The binder, an antibody Fv, covers a patch of helices and adjoining loops on a type II toxin-antitoxin HicA family toxin from Xanthomonadales. This surface mixes leucines and exposed backbone with acidic and basic side chains.

Target sequence: MVRERPVTDREFKAVLKALGFVGRPQKGTSHELWVCGEGKDYRRVTVDAHHAPYHRQLLKLMLHDAGLSKDQFFRLLDRL

Starting design: VH: EVQLQQSGAELVRPGALVKLSCKASGFTSKFYEIHWVKQRPEQGLELIGWIIVKNGLVIYDPKFQDKASITADTSSNTAYLQLSSLTSEDTAVYYCARGGNIRIKYWGQGTTLTVSS VL: DIKMTQSPSSMSASLGESVTITCKASRDIDKFLSWYQQKPWKSPKTLIYYTNKLEDGVPSRFSGSGSGQDYSLTISSLESDDTATYYCLQGYSIIHTFGSGTKLELK

The two are predicted to dock like this:
């Protein structure tokens, strides 16, 4: 059973990178747009270092945008 | 034209080793996940495991961890399922499937493996 | 490991009727639940993902619902082509698990 904990921006991005997301820095801001896929499989996640670490509702929203469950995220992270 | 083409049927003896293949074509991205699914005759579907093709990370169902080996060759867009120490319990159709985190969308045609003495 | 309890195991129904197939997960799976159709000697076909999203080319008479641990597939206006076995799959866990299947036969 995976137990939720706060997640750093580095940890979140490591999982995104492993799943094939590519980060696109935004000029004039601290956040990055991470994208993967095309068409109906297109997914995008905003990652903002100023709001790290992520947990609770914010982490849930970010995971939803990535198409990941909490269990998938933490188990993949542990294996990286 | 996304397609998953699986290798042909296999008839093997107990104790042997077999390697099944699944070639992906028609995808615009080379980075994907491949799942392997077992279905014994007149039985349900079971996940064996899946691989993140980009980096070779494999997740196994514990029931298959000592039975199955999943690999991929990104240069040929081919994933493999190797099964060892075959018994009659391994007689099944084996499917490969491509999906993302929230769904399995594309299925191969299946490979029939028969383990017979 | 997440156990999926699918019911019924089999059923018969008449053309034009509606049927509902259910899956109950052993824990909250946060809508990471998909449905598949498999006809004899054929590969599975994806019907619905993430509880209620229809896959491309799937008629709207197929619908899914649920949350938490409890999910259902409803097939309305049944056609003879709907004779198949239906499976749910949870994708919440990194180790995905299927329901045991529901064999649907049209009279």
């Amino acid at each position: 059973m995976v137990r939720e904990r706060p997640v750093t921006d580095r940890e979140f991005k490591a999982v995104l990178k492993a799943l094939g997301f590519v980060g696109r820095p935004q000029k004039g801001t601290s956040h990055e747009l991470w994208v993967c896929g095309e068409g109906k499989d297109y997914r995008r996640v905003t990652v903002d270092a100023h709001h790290a670490p992520y947990h609770r509702q914010l982490l849930k929203l970010m995971l939803h945008d990535a198409g990941l469950s909490k269990d998938q995220f933490f188990r993949l992270l542990d294996r990286l | 034209e996304v397609q998953l083409q699986q290798s042909g049927a296999e008839l093997v003896r107990p104790g042997a080793l077999v390697k099944l293949s699944c070639k992906a074509s028609g995808f615009t991205s080379k980075f994907y996940e491949i799942h392997w699914v077992k279905q014994r005759p007149e039985q349900g579907l079971e996940l064996i495991g899946w691989i993140i093709v980009k980096n070779g990370l494999v997740i196994y169902d514990p029931k298959f961890q000592d039975k199955a080996s999943i690999t991929a060759d990104t240069s040929s867009n081919t994933a493999y399922l190797q099964l060892s120490s075959l018994t009659s319990e391994d007689t099944a159709v084996y499917y490969c499937a491509r999906g993302g985190n929230i769904r399995i969308k594309y299925w191969g045609q299946g490979t029939t493996l028969t383990v017979s003495s | 490991d997440i156990k999926m309890t699918q019911s019924p195991s089999s059923m018969s129904a008449s053309l034009g009727e509606s049927v509902t197939i259910t899956c109950k997960a052993s824990r909250d799976i946060d809508k990471f639940l998909s449905w598949y159709q498999q006809k004899p000697w054929k590969s599975p076909k994806t019907l619905i993902y993430y509880t209620n999203k229809l896959e491309d080319g799937v008629p709207s008479r197929f619908s899914g619902s649920g949350s938490g641990q409890d999910y259902s597939l409803t097939i309305s206006s049944l056609e003879s082509d709907d004779t198949a076995t239906y499976y749910c799959l949870q994708g919440y866990s990194i180790i995905h698990t299927f329901g045991s299947g529901t064999k649907l036969e049209l009279k």

Residues are numbered sequentially along each chain. At the start, the heavy chain reaches from target Glu38 and Asp41 to target Arg79, while the light chain lies along target Leu68 to Leu76 and also meets target Lys40. All structures and effects on binding here are computed, not measured, and reflect how a structure prediction model judges the interface. Each round mutates the parent, the best design so far.

## Round 1: heavy-chain 50 and 103

Heavy-chain Trp50Ser + Arg103Tyr is predicted to be very harmful. In the parent, Trp50 grazes target Leu76 and Arg103 forms a salt bridge with target Asp41. The variant cannot be placed reliably on the target. Losing either the charge pair or the tryptophan's bulk could be responsible, and the parent stays.

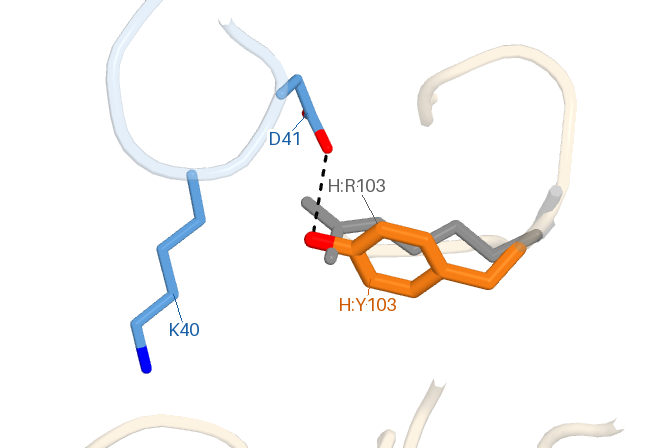
Heavy-chain Arg103Tyr near target Lys40 and Asp41, with the old side chain gray, the new one orange and target residues blue. Here and below, any dashes link polar atoms that lie close in one sampled model; the text counts only contacts that most of the models share.

## Round 2: heavy-chain 100

The prediction for heavy-chain Gly100Phe is helpful. The CDR-H3 glycine makes no consistent contact, whereas phenylalanine rests against target Asp41. The added surface probably outweighs the loss of packing between light-chain Asp56 and target Lys40. This variant becomes the parent.

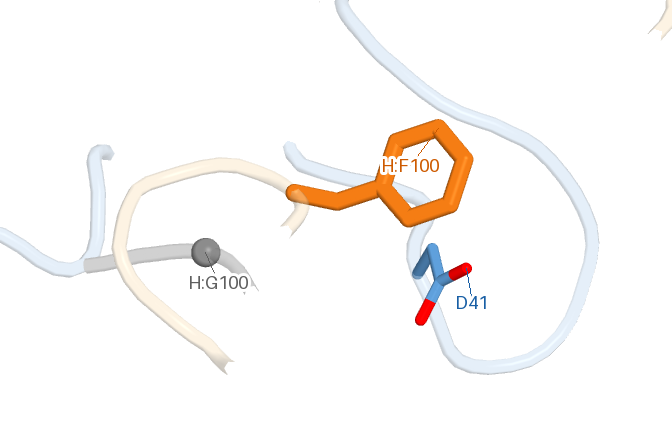
Heavy-chain Gly100Phe beside target Asp41.

## Round 3: light-chain 93 and 94

In CDR-L3, light-chain Ser93Pro + Ile94Arg is predicted to be severely harmful. Ser93 hydrogen-bonds to target Arg75, while Ile94 lies against target Gln72 and Arg75 and bonds through its backbone to target Asp71. The variant has no dependable pose and is dropped. Proline may distort the loop, or the new arginine may repel target Arg75.

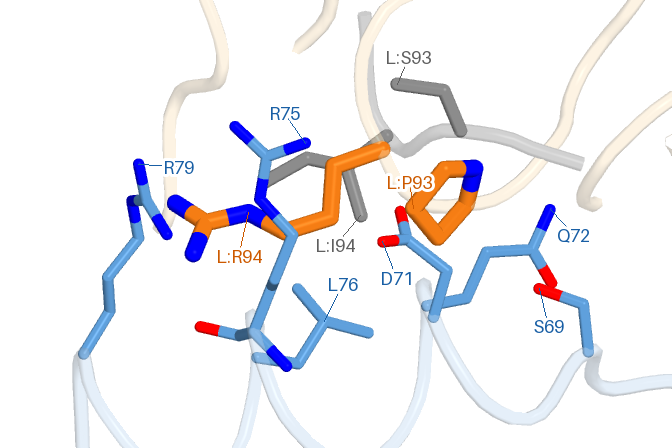
Light-chain Ser93Pro + Ile94Arg laid onto the parent's pose, near target Asp71, Gln72 and Arg75.

## Round 4: light-chain 56

Light-chain Asp56Pro is predicted to be harmless. The aspartate's salt bridge with target Lys40 gives way to a glancing touch, suggesting that this pair contributes little, as is common for salt bridges exposed to water. With no gain, the parent stays.

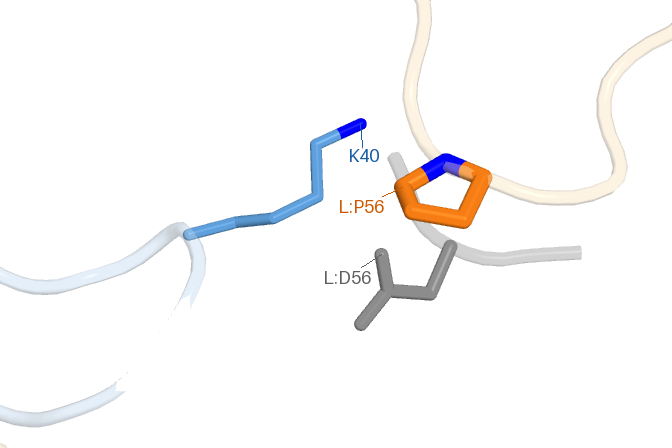
Light-chain Asp56Pro beside target Lys40.

## Round 5: heavy-chain 52 and light-chain 93

Together, heavy-chain Ile52Arg + light-chain Ser93Asp are predicted to be very harmful. Ile52 sits lightly against target Ala18, Leu19 and Leu76, and Ser93 bonds to target Arg75. Aspartate might seem a good partner for that arginine, but no reliable pose emerges. Placing a charge beside the target's leucines is one possible cause. Neither mutation is kept.

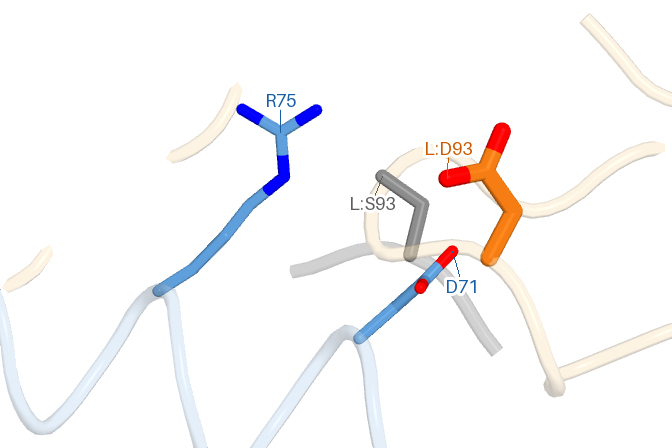
Light-chain Ser93Asp near target Asp71 and Arg75.

## Round 6: light-chain 32

Light-chain Phe32Arg comes out as harmful in the prediction. The CDR-L1 ring covers target Gly67, Leu68 and Ser69. Arginine still lies against the latter two and hydrogen-bonds to the backbone of target Gly67 and Leu68, while heavy-chain Arg103 gains contact with target Lys40. The new bonds probably fail to repay the cost of stripping water from a charged group, and Phe32 stays.

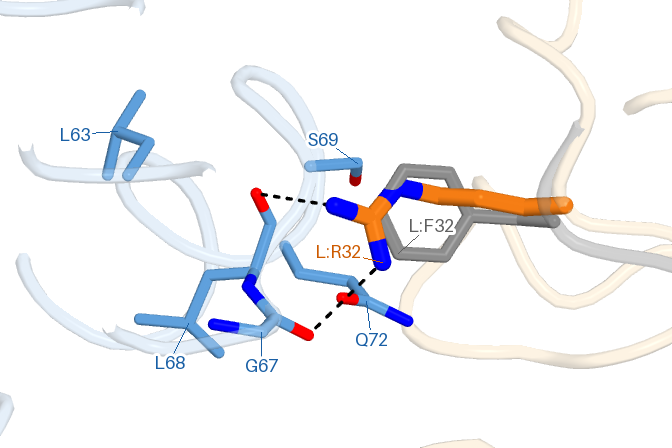
Light-chain Phe32Arg beside target Gly67, Leu68 and Ser69.

## Round 7: heavy-chain 52 and light-chain 94

Heavy-chain Ile52Thr + light-chain Ile94Val is predicted to be harmful. Threonine settles against target Leu19, and heavy-chain Asn55 gains bonds to the backbone of target Lys17 and Ala18. Valine keeps the isoleucine's packing and adds target Leu76, but loses the backbone bond to target Asp71. That loss or the greater polarity at heavy-chain 52 could explain the result. The pair is discarded.

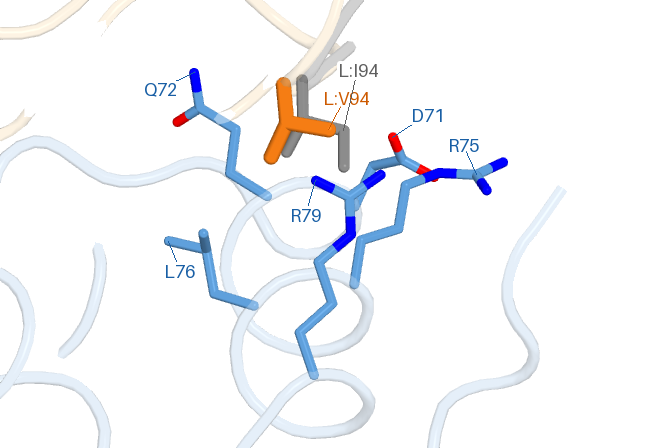
Light-chain Ile94Val near target Asp71, Gln72, Arg75 and Leu76.

## Round 8: heavy-chain 102 and light-chain 92

A strongly harmful effect is predicted for heavy-chain Ile102His + light-chain Tyr92Phe. Histidine meets target Gln72 as isoleucine does. Phenylalanine preserves the tyrosine's backbone bond to target Ser69 and its packing against target Ser69 and Asp71. Contacts with target Ala18 and Met1 even appear elsewhere, so the contacts do not explain the drop. The parent is unchanged.

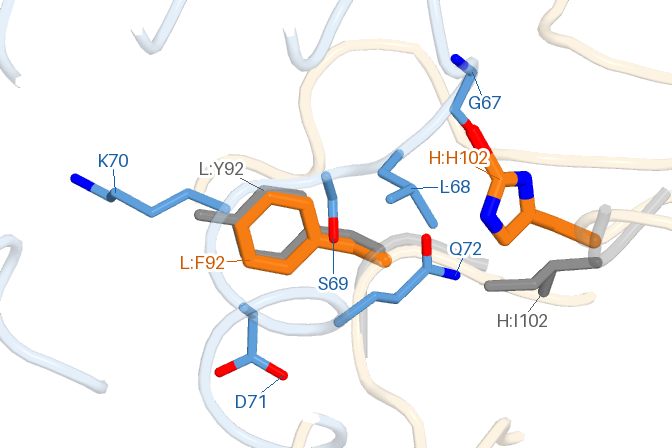
Heavy-chain Ile102His + light-chain Tyr92Phe along target Gly67 to Gln72.

## Round 9: heavy-chain 31 and light-chain 49

Heavy-chain Phe31Ala + light-chain Tyr49Arg is predicted to be helpful. Alanine contacts target Gly20, as phenylalanine does. The framework tyrosine only brushes target Lys40, whereas arginine forms a salt bridge with target Asp41. Heavy-chain Arg103 trades its own bridge to that aspartate for a bond to the backbone of target Gly67, and light-chain Ile94 shifts its packing from target Gln72 to Leu76.

The rearranged charge pairing is a plausible source of the gain, though neither mutation is tested alone. Both pass into the new parent.

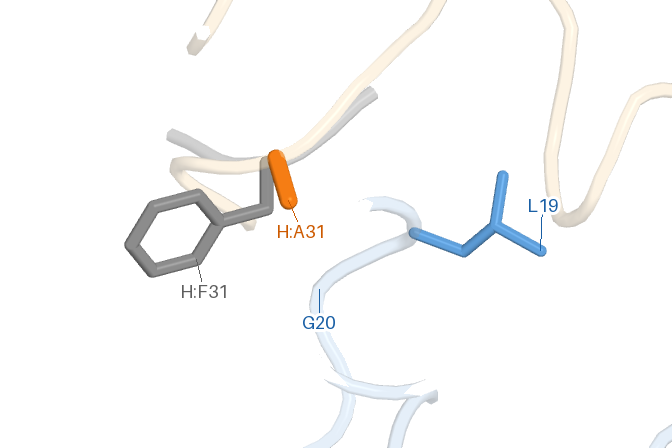
Heavy-chain Phe31Ala beside target Leu19 and Gly20.

## Round 10: heavy-chain 31 and 57

The combination of heavy-chain Ala31Lys + Leu57Gln is predicted to be harmful. Lysine keeps the contact with target Gly20, and glutamine stays against target Arg79 while adding a bond to its backbone. Light-chain Ile94 moves back from target Leu76 to Gln72. Leucine may better suit the arginine's hydrocarbon stem, but the lysine could also be costly. Neither is carried forward.

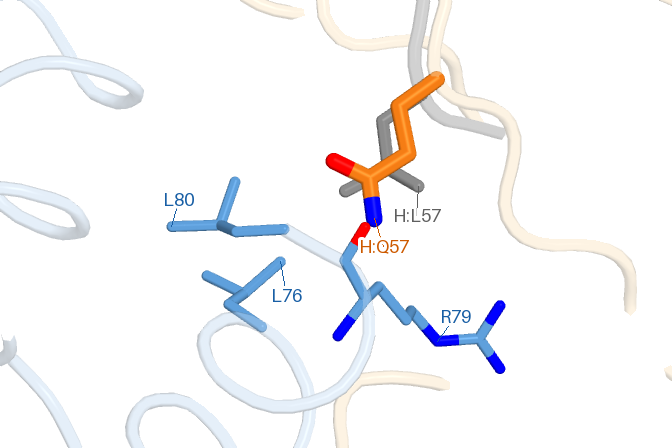
Heavy-chain Leu57Gln near target Leu76, Arg79 and Leu80.

## Round 11: arginine at heavy-chain 52

On its own, heavy-chain Ile52Arg is predicted to be very harmful. In place of isoleucine's light contacts, arginine presses on target Leu19 and bonds to the backbone of target Ala18 and Leu19. The pose shifts, however. Despite some new contacts, heavy-chain Leu57 leaves target Arg79, heavy-chain Ile102 leaves target Leu19, and light-chain Ile94 loses its bond to target Asp71.

A long, charged side chain seems to fit only by displacing the binder, which may also account for round 5. The mutation is rejected.

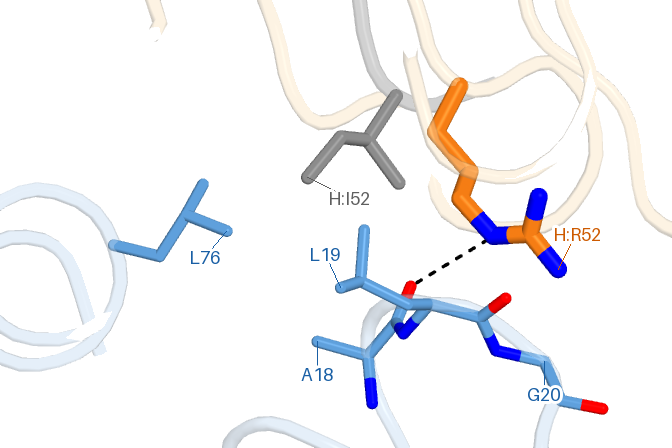
Heavy-chain Ile52Arg among target Ala18, Leu19, Gly20 and Leu76.

## Round 12: serine at heavy-chain 52

Heavy-chain Ile52Ser is predicted to be harmful. Serine bonds to the backbone of target Ala18, and heavy-chain Trp50 closes on target Leu76. However, heavy-chain Phe100 loses target Gly37 and Asp41, and light-chain Ile94 again loses its backbone bond. Taken with arginine and threonine, this suggests that the site prefers a medium-sized nonpolar residue. Ile52 stays.

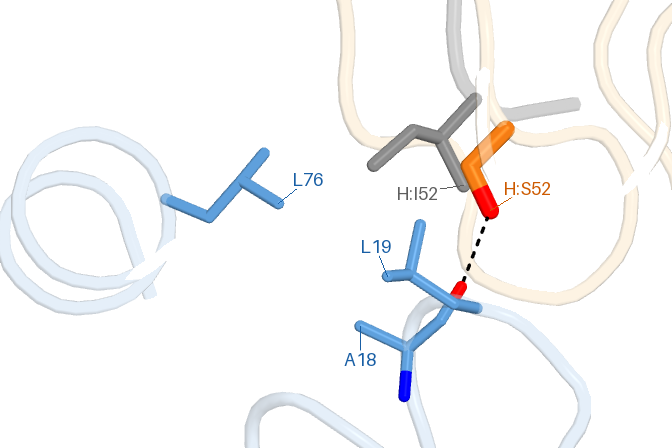
Heavy-chain Ile52Ser near target Ala18, Leu19 and Leu76.

## Round 13: heavy-chain 57

For heavy-chain Leu57Lys, the predicted effect is harmful. Leucine lies against target Arg79, but lysine hardly reaches it, and heavy-chain Ile59 loses its contact there too. Repulsion between positive charges is a likely reason, and the parent keeps leucine.

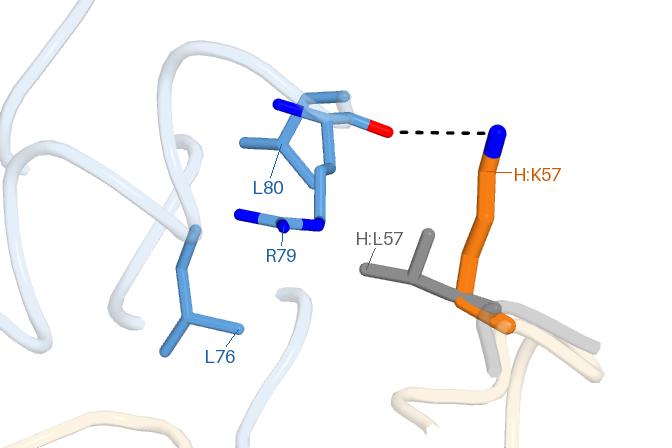
Heavy-chain Leu57Lys near target Leu76, Arg79 and Leu80.

## Round 14: heavy-chain 31

Heavy-chain Ala31Thr is predicted to be harmless. Threonine retains the contact with target Gly20 and adds target Leu19 without evident benefit. Either small side chain seems adequate, so alanine remains.

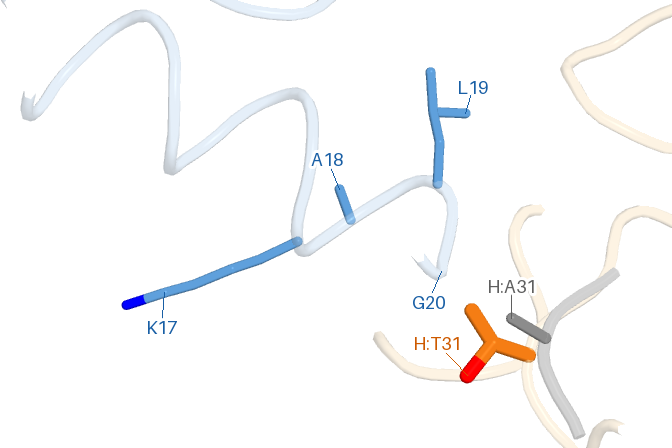
Heavy-chain Ala31Thr beside target Lys17 to Gly20.

## Round 15: light-chain 56

Light-chain Asp56Gln registers as harmless in the prediction. Glutamine gives up the salt bridge to target Lys40 and makes no lasting contact of its own. As in round 4, the bridge appears dispensable, and the parent stays.

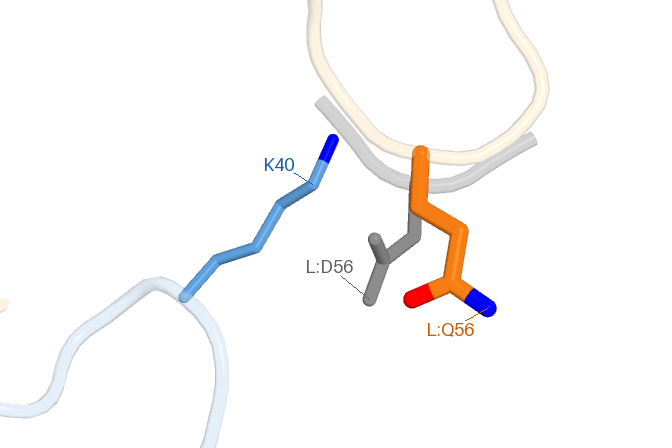
Light-chain Asp56Gln near target Lys40.

## The resulting design

The best design is the parent from round 9, carrying heavy-chain Phe31Ala + Gly100Phe and light-chain Tyr49Arg. It is predicted to be far better than the start, with moderate confidence in the modelled interface.

Final design: VH: EVQLQQSGAELVRPGALVKLSCKASGFTSKAYEIHWVKQRPEQGLELIGWIIVKNGLVIYDPKFQDKASITADTSSNTAYLQLSSLTSEDTAVYYCARGFNIRIKYWGQGTTLTVSS VL: DIKMTQSPSSMSASLGESVTITCKASRDIDKFLSWYQQKPWKSPKTLIRYTNKLEDGVPSRFSGSGSGQDYSLTISSLESDDTATYYCLQGYSIIHTFGSGTKLELK

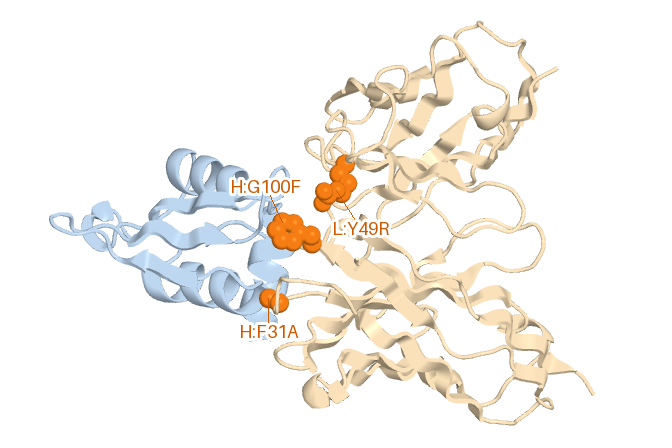
The final complex, with the target pale blue, the binder pale orange and side chains that differ from the start as orange spheres.

## What this target wants

Around target Asp41, the predictions favor aromatic packing and positive charge. Heavy-chain Phe100, the only mutation shown to help by itself, covers target Cys36, Gly37 and Asp41, while light-chain Arg49 and heavy-chain Lys105 form salt bridges to the aspartate.

Elsewhere they mostly favor nonpolar side chains: a ring at light-chain 32 over target Gly67 to Ser69, isoleucine at heavy-chain 52 near target Leu19, and aliphatic residues at heavy-chain 57 and 59 against target Arg79. They also favor preserving heavy-chain Ile102 and light-chain 91 to 94, whose backbone bonds to target Ser69, Asp71 and Gln72, although the evidence there comes from paired mutations. Light-chain 56 tolerates change, and heavy-chain 31 accepts alanine or threonine.

The predictions argue against positive charge at heavy-chain 52 and 57 or light-chain 32, and against trading a nonpolar side chain at those positions for an extra hydrogen bond.